Mutating a minibinder against a bacterial AMMECR1 domain

A cysteine on one of the target's strands marked the site of this design run, flanked by glycines and close to a helical face of leucines and lysines. The target was a bacterial AMMECR1 domain-containing protein, possibly just one domain of it, and the binder was a 65-residue minibinder. All structures and outcomes described here were predicted by a model, and none was measured.

Target sequence: MRELTPQQGERLLRLARETIARRLGVGRGPDREMLDDEALQQRCGCFVTLKLAGQLRGCIGNLEPVGPLGESVMRNAESAAFHDHRFAPLTPEEFVRINLDISILTPAVRLDYRDGADLCRRLRPDIDGVILRADGAQATFLPQVWEQLPNPADFLDHLCLKAGLPKSAWRGGRLEISIYQVRSFSERQQ

Starting binder sequence: MTLLEQMKEEFKKADPKDYKKLFKKEARRLFFADDEEDGDGYQFRDFSLEFLEFLEEVYDAAEKQ

The two are predicted to dock like this:
Amino acid sequence: MRELTPQQGERLLRLARETIARRLGVGRGPDREMLDDEALQQRCGCFVTLKLAGQLRGCIGNLEPVGPLGESVMRNAESAAFHDHRFAPLTPEEFVRINLDISILTPAVRLDYRDGADLCRRLRPDIDGVILRADGAQATFLPQVWEQLPNPADFLDHLCLKAGLPKSAWRGGRLEISIYQVRSFSERQQ
Amino acid sequence: MTLLEQMKEEFKKADPKDYKKLFKKEARRLFFADDEEDGDGYQFRDFSLEFLEFLEEVYDAAEKQ
């Protein structure tokens, strides 16, 4: 995966913001040349997160690459703003007050582990994003979730709940676990 | 009325025998984006502690049935 510069991260953030502005009718949308950067043509999973006054306002992403990164950011920005059913569609009043964050994912890698205790030891708080899969269920937590759930057992309990599984399901050591890392860019990166 | 408030109202009205079914339904509803474009990947909603705490409450209630 090609490493992104701070300038490329800022371009992705502007791409996301301009996409939302277009949908709200308060902007023309991204210029076509914003997508010409070769680094934005790479295929990565990504998440776009909107926060309002420091609180989650929308967050949509894809774990597997769907297309070029720039296009995925635009699609996920629109979805996070208008199609995250935990929230009403974003309003123009909210738009001027939101903060955007973009997380770029490394390819997920299957984590080999012996049992639940070994799983807890292998996960790296603040570093690993975690994907849980079991027959028809799956869920992920981005690395930022460790800030609120720093204990691996609590983290895994809640990840199971997010997947619609019993909160202790990870303890039997039978779940498919994959890990990934993120490179993040936030508006007001200083 | 917020989505969380609506979900809490639905939980209050639900028959206890349906709590397990409600738990699975709400977990899917809360955390998966709809991928109507038939893309190669799934879209996922990220973490909200408020919603996870509520989901855990429903789960715990279902386990006591």

In the starting model, binder loop residues 43 to 46 ran along the target's C59, I60 and G61, making backbone hydrogen bonds to C59 and G61. The binder's helices covered the neighbouring face: F23, L55 and Y59 gathered around the target's L161, while the binder's E56 and D60 formed salt bridges with the target's K167. Each trial mutated the best design so far and was compared with it.

Trial 1 combined Y to L at position 19 with Y to F at position 42, and ranked level with the start. Position 19, in the second helix, had no steady target contact either way. Loop residue 42 still grazed the target's G61, N62 and L63 but no longer Q138, and the binder's L3 left the target's R86. Neither tyrosine hydroxyl seemed to contribute much, and the start was retained.

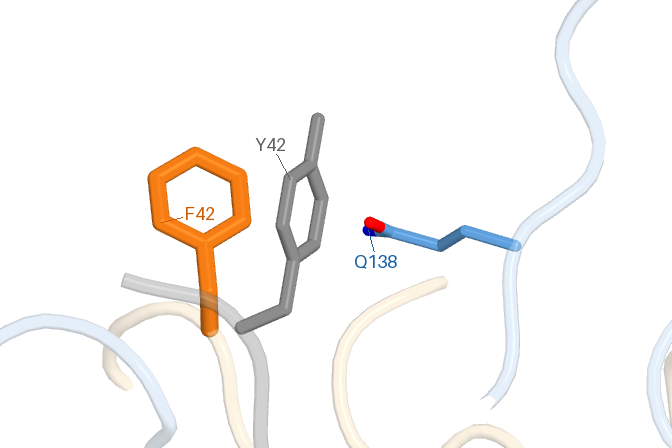
Y to F at position 42 near the target's Q138, with the old side chain gray, the new one orange and target residues blue. Each close-up shows one of several predicted models, with close polar atoms joined by dashes; only those that persist from model to model count as bonds in the text.

Trial 2, D to W at position 46 with L to T at position 49, scored far below the start. The loop's D46 had lain against the target's C59 and L142 and made hydrogen bonds with C59, R86 and Q144, whereas L49, in the third helix, had only brushed the target's Q148. The variant could not be placed with confidence. A bulky indole in that polar network was the likelier cause, though the mutations were not tested separately.

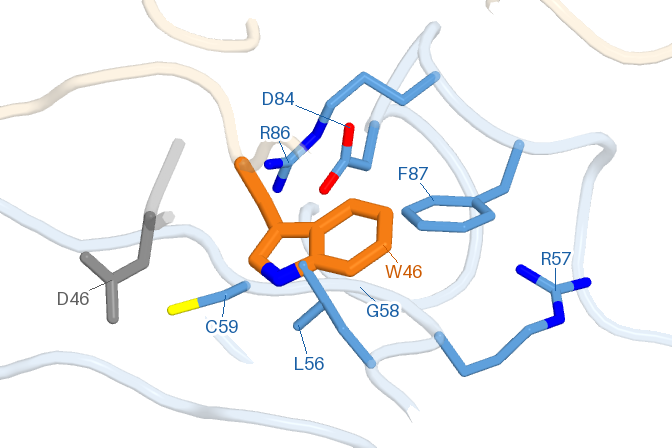
D to W at position 46, laid onto the earlier pose, with the target's C59, D84 and R86.

Trial 3 made L to P at position 52 and ranked far worse. From the third helix, the leucine had rested on the target's F141, H158 and K162. No reliable pose emerged with proline, which lacks a backbone NH and probably disrupted the helix.

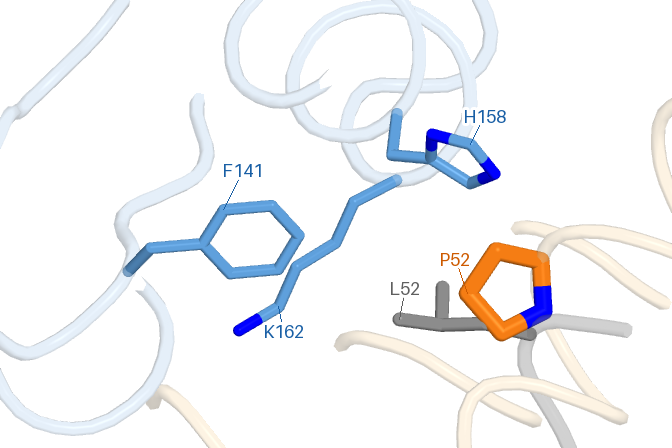
L to P at position 52 beside the target's F141, H158 and K162.

Trial 4, L to M at position 52, scored about the same as the start and was not kept. Methionine held the target's H158 and K162 and traded F141 for L161. The binder also gained packing on the target's H85 and R86 and lost some on I60. A flexible, nonpolar, helix-friendly side chain appeared to be an adequate substitute.

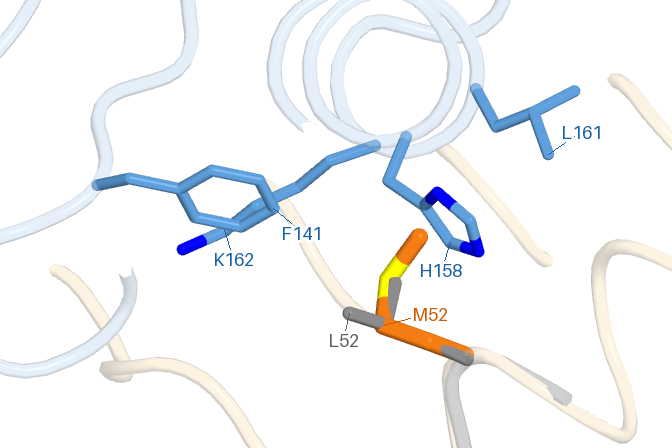
L to M at position 52 among the target's F141, H158, L161 and K162.

With F to E at position 47, trial 5 was superior by the score and became the best design so far. The loop phenylalanine had packed against the target's F141, V145, Q148 and L149. Glutamate merely skimmed the target's L56, and the binder's D46 lost its backbone hydrogen bond to the target's C59. These losses did not explain the gain, although an acid may have suited a site with basic residues such as R86 and K162.

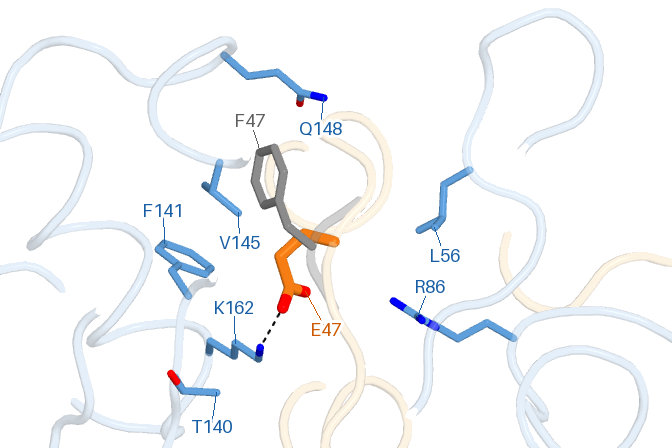
F to E at position 47, with the target's L56, R86, F141, V145 and Q148.

Trial 6 changed F to L at position 44 and ranked worse than the E47 design. In that design, the loop's F44 only lightly touched the target's F47, C59 and I60. Leucine instead met the target's F141 and V145, with a backbone hydrogen bond to Q148, in a different binder pose. An aromatic ring may have helped keep the loop by the strand.

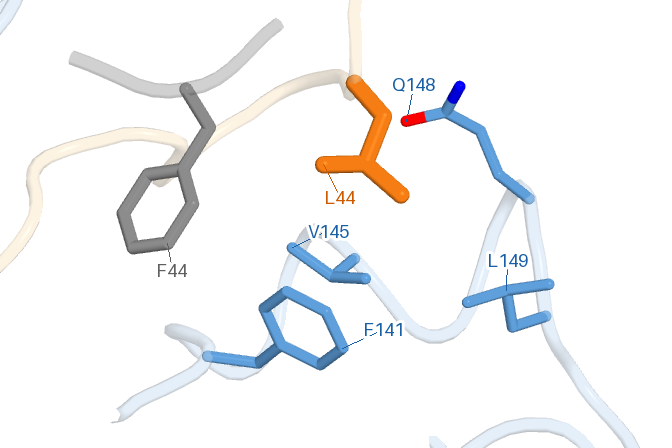
F to L at position 44, with the old binder laid onto the new pose, near the target's F141, V145 and Q148.

Trial 7, A to L at position 27, also scored below the best design so far. The alanine, in the second helix, had sat just within reach of the target's L161, K162 and G164. Leucine packed against K162, but its bulk may have crowded a spot where the two proteins approached closely.

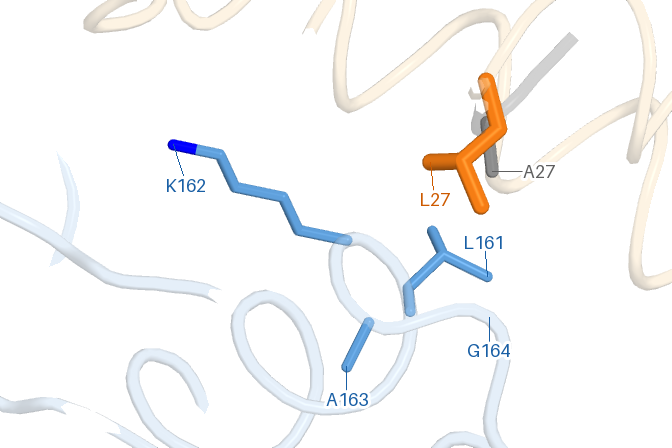
A to L at position 27 facing the target's L161, K162 and G164.

Trial 8 made L to D at position 52 and was far inferior by the score. Leucine's packing on the target's F141 and H158 gave way to a salt bridge with K167 in a changed pose. The original seat presumably could not accommodate a charge.

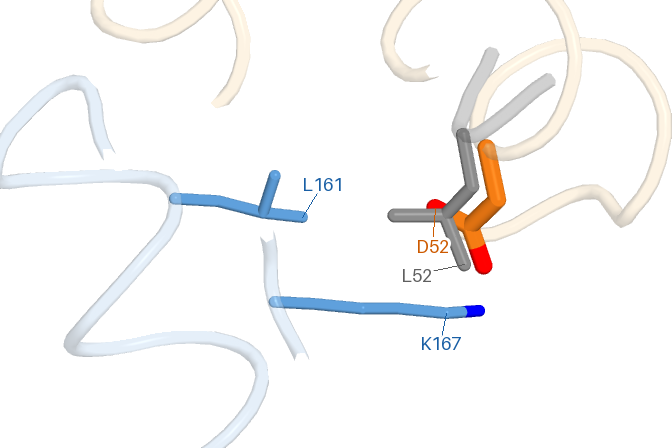
L to D at position 52, with the old binder laid onto the new pose, near the target's L161 and K167.

In trial 9, F to I at position 23 ranked far worse. The ring had extended from the second helix across the target's L161, G164 and L165, and with isoleucine the complex had no trustworthy pose. Glycine leaves a flat surface that a ring can cover, so shape probably mattered as well as hydrophobicity.

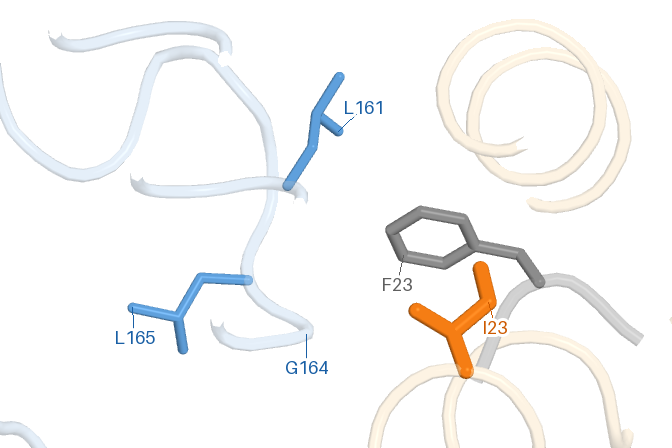
F to I at position 23 by the target's L161, G164 and L165.

Trial 10, L to Q at position 52, scored far below the best design so far. No convincing pose replaced the one in which leucine met the target's F141 and H158. Glutamine is close to methionine in size and sits well in helices, which pointed to polarity as the problem.

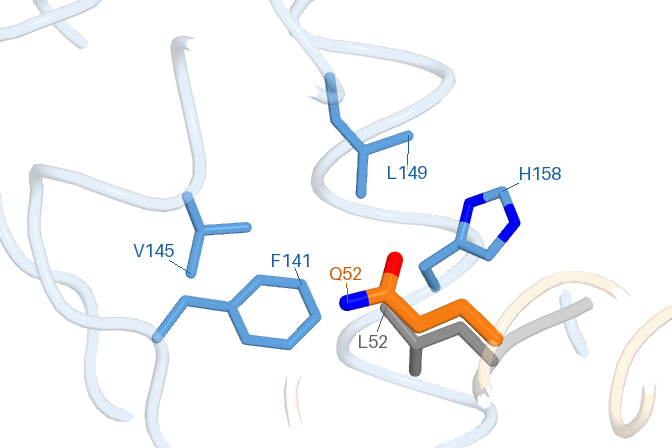
L to Q at position 52, laid onto the earlier pose, with the target's F141, V145, L149 and H158.

Trial 11, F to Y at position 44, ranked better and was carried forward alongside E47. Where phenylalanine had made glancing contacts, tyrosine packed on the target's F47 and L63 and hydrogen-bonded to Q138, while its backbone paired with G61. The binder's Q43 gained a hydrogen bond to the target's S79, and the binder's D46 recovered its backbone bond to the target's C59. Keeping the ring while adding a hydroxyl seemed to settle the loop along the strand.

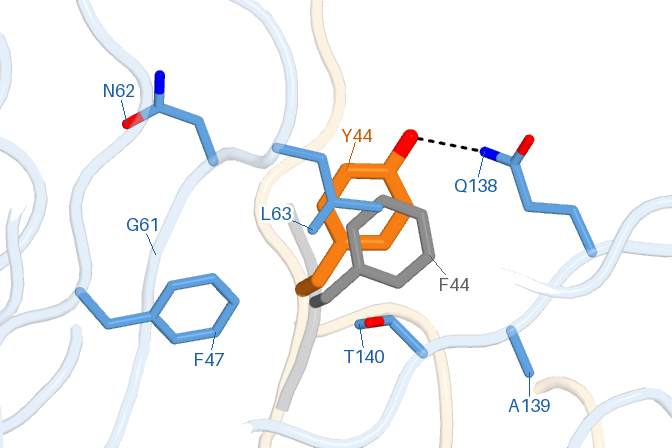
F to Y at position 44 among the target's F47, G61, L63 and Q138.

Trial 12 paired F to L at position 23 with A to I at position 27 and was far inferior by the score. Both original residues had faced the target around L161 and G164, and the variant could not be confidently positioned. The blame could not be divided, but the result agreed with the earlier costs of removing the ring at 23 and enlarging 27.

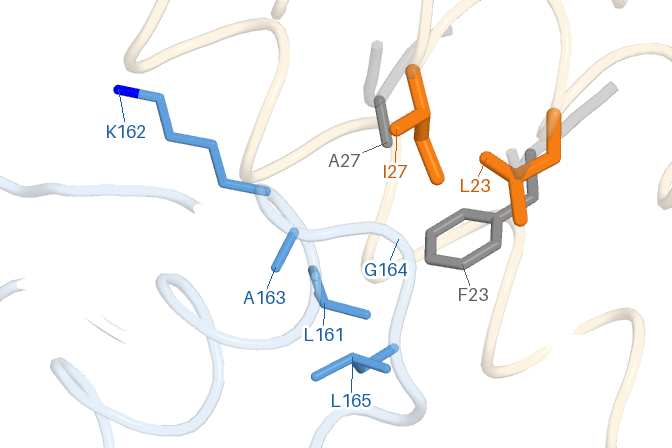
F to L at position 23 and A to I at position 27, laid onto the earlier pose, beside the target's L161 to L165.

Trial 13, E to I at position 26 with D to L at position 38, scored above the Y44 design and replaced it. Neither the second-helix position 26 nor the loop position 38 contacted the target steadily, before or after. The binder's F32 gained packing on the target's A139, while the hydrogen bonds to the target's S79 and C59 disappeared. The contacts offered no clear explanation. Replacing two acids with nonpolar residues may have altered the binder's own packing, and neither mutation could be credited alone.

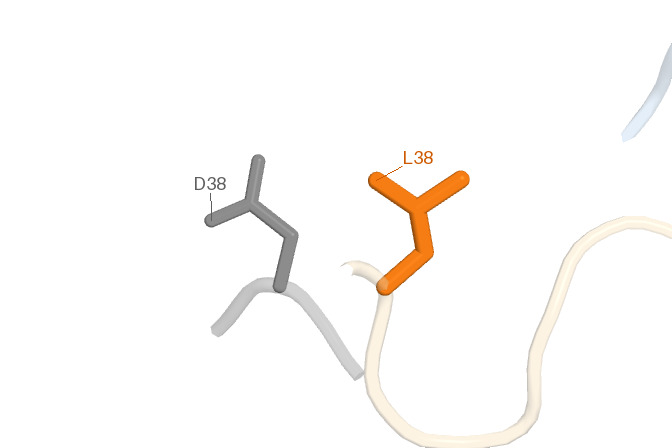
D to L at position 38, with no target residue close enough to be drawn.

Trial 14 made Q to V at position 43 and R to Q at position 45, ranked about the same, and was not adopted. The best design so far now had its loop shifted by one residue, with Q43 packing on the target's F47 and pairing with the G61 backbone. Valine did both as well. At 45, glutamine kept arginine's contacts with the target's C59 and L142, adding F47 and a backbone hydrogen bond to R86. The binder's E47 also formed a salt bridge with the target's K51. Backbone pairing apparently could survive a change of side chains, and the arginine's charge looked dispensable.

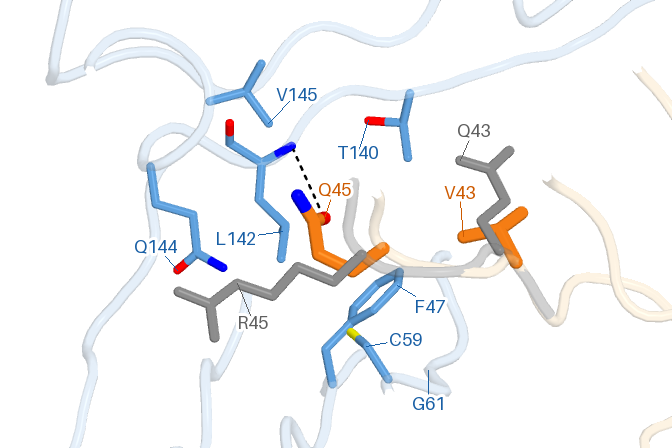
Q to V at position 43 and R to Q at position 45, with the target's F47, C59, G61 and L142.

Trial 15, Q to Y at position 43 with L to I at position 52, ranked far worse. Tyrosine kept the contacts with the target's F47 and G61 and added L63 and a hydrogen bond to Q138. Isoleucine touched the target's F141 and H158, where leucine by then packed only on F141. These richer contacts did not account for the drop. Beta-branching in the helix or competition with the binder's neighbouring Y44 were possible causes.

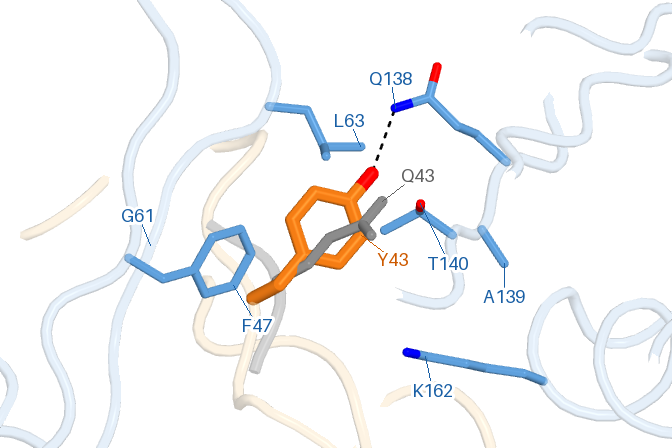
Q to Y at position 43 near the target's F47, G61, L63 and Q138.

For trial 16, Q to N at position 43 with R to M at position 45 scored far below the best design so far. The original pair had engaged the target's F47, G61, C59 and L142, but the variant gave no dependable pose. Since valine and glutamine had been tolerated, asparagine's weaker strand preference or the lack of a polar tip at 45 may have been responsible.

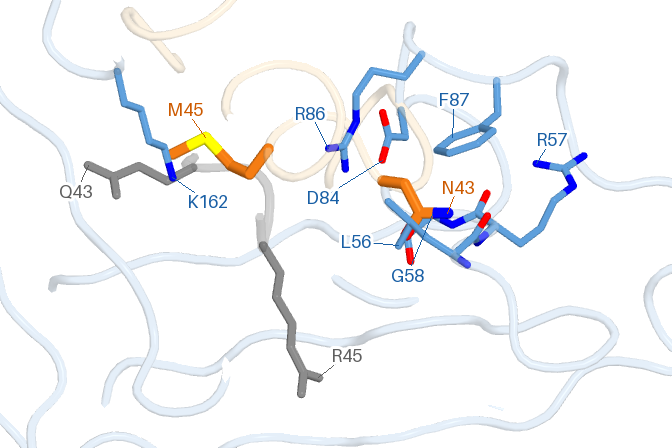
Q to N at position 43 and R to M at position 45, laid onto the earlier pose, with the target's R57, D84, R86 and K162.

Trial 17 made E to K at position 47 and was far inferior by the score. Glutamate had only grazed the target's L56, yet lysine left the pose uncertain. With acid ahead of aromatic and base well behind, repulsion from the target's nearby positive charges was a reasonable inference.

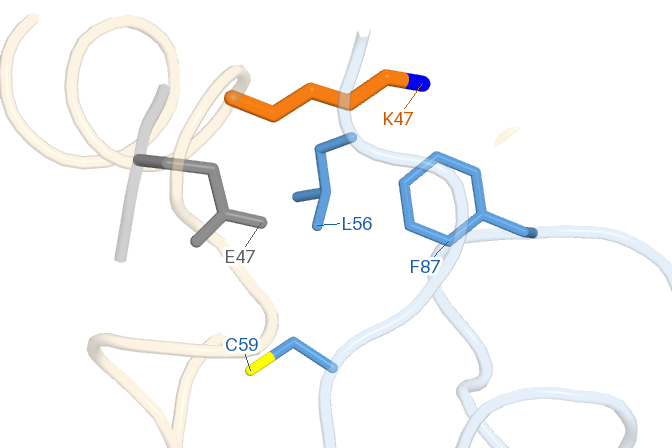
E to K at position 47, laid onto the earlier pose, near the target's L56, C59 and F87.

Trial 18, A to G at position 33, ranked far worse. The loop alanine had scarcely touched the target's I60, but the glycine variant could not be placed reliably. So small a contact hardly explained this, and glycine may have made the loop too flexible.

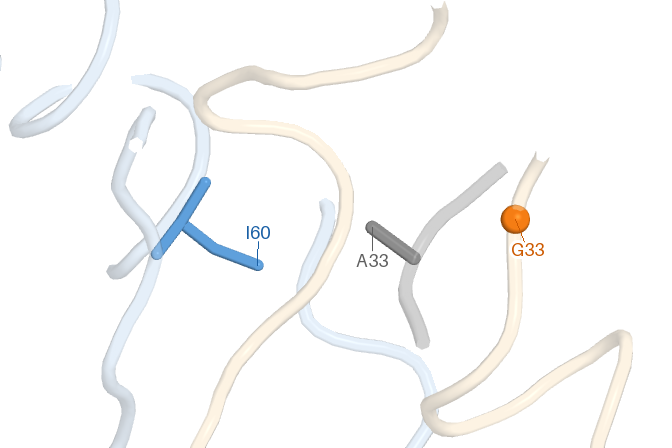
A to G at position 33, laid onto the earlier pose, by the target's I60.

The best design overall came from trial 13 and carried I26, L38, Y44 and E47. It ranked far better than the start, with a confidently predicted interface.

Final binder sequence: MTLLEQMKEEFKKADPKDYKKLFKKIARRLFFADDEELGDGYQYRDESLEFLEFLEEVYDAAEKQ

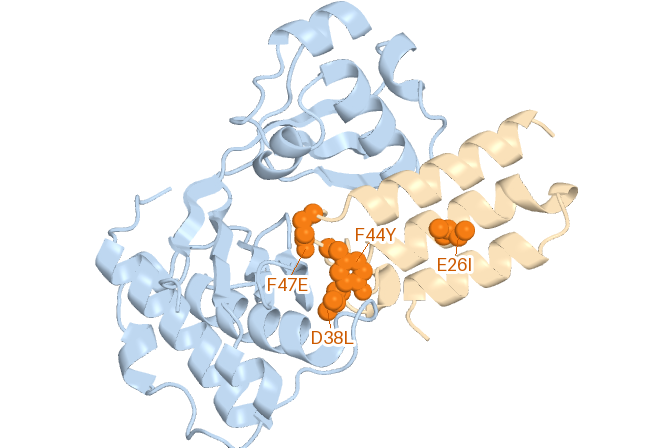
The whole final complex, with the target pale blue, the binder pale orange and side chains that differ from the start as orange spheres.

On the target's helical face, the predictions favored a phenylalanine at binder position 23 over L161, G164 and L165, a small residue at 27, and leucine or methionine at 52 near F141 and H158. The binder's L55 and Y59 also covered the target's L161, its E56 and D60 paired with the target's K167, and its F31 and F32 rested on the target's K162, though none of these was varied.

Along the strand, the predictions favored a loop that paired its backbone with the target's G61, with glutamine or valine at 43, tyrosine at 44, arginine or glutamine at 45 and an acid at 47. The loop's register was less certain, as the binder's Y44 ended up against the target's I60, D84 and R86, hydrogen-bonded to the H85 backbone. The predictions argued against proline or polar residues at 52, aliphatic replacements at 23 or 44, bulk at 27, glycine at 33, lysine at 47 and, less conclusively, tryptophan at 46.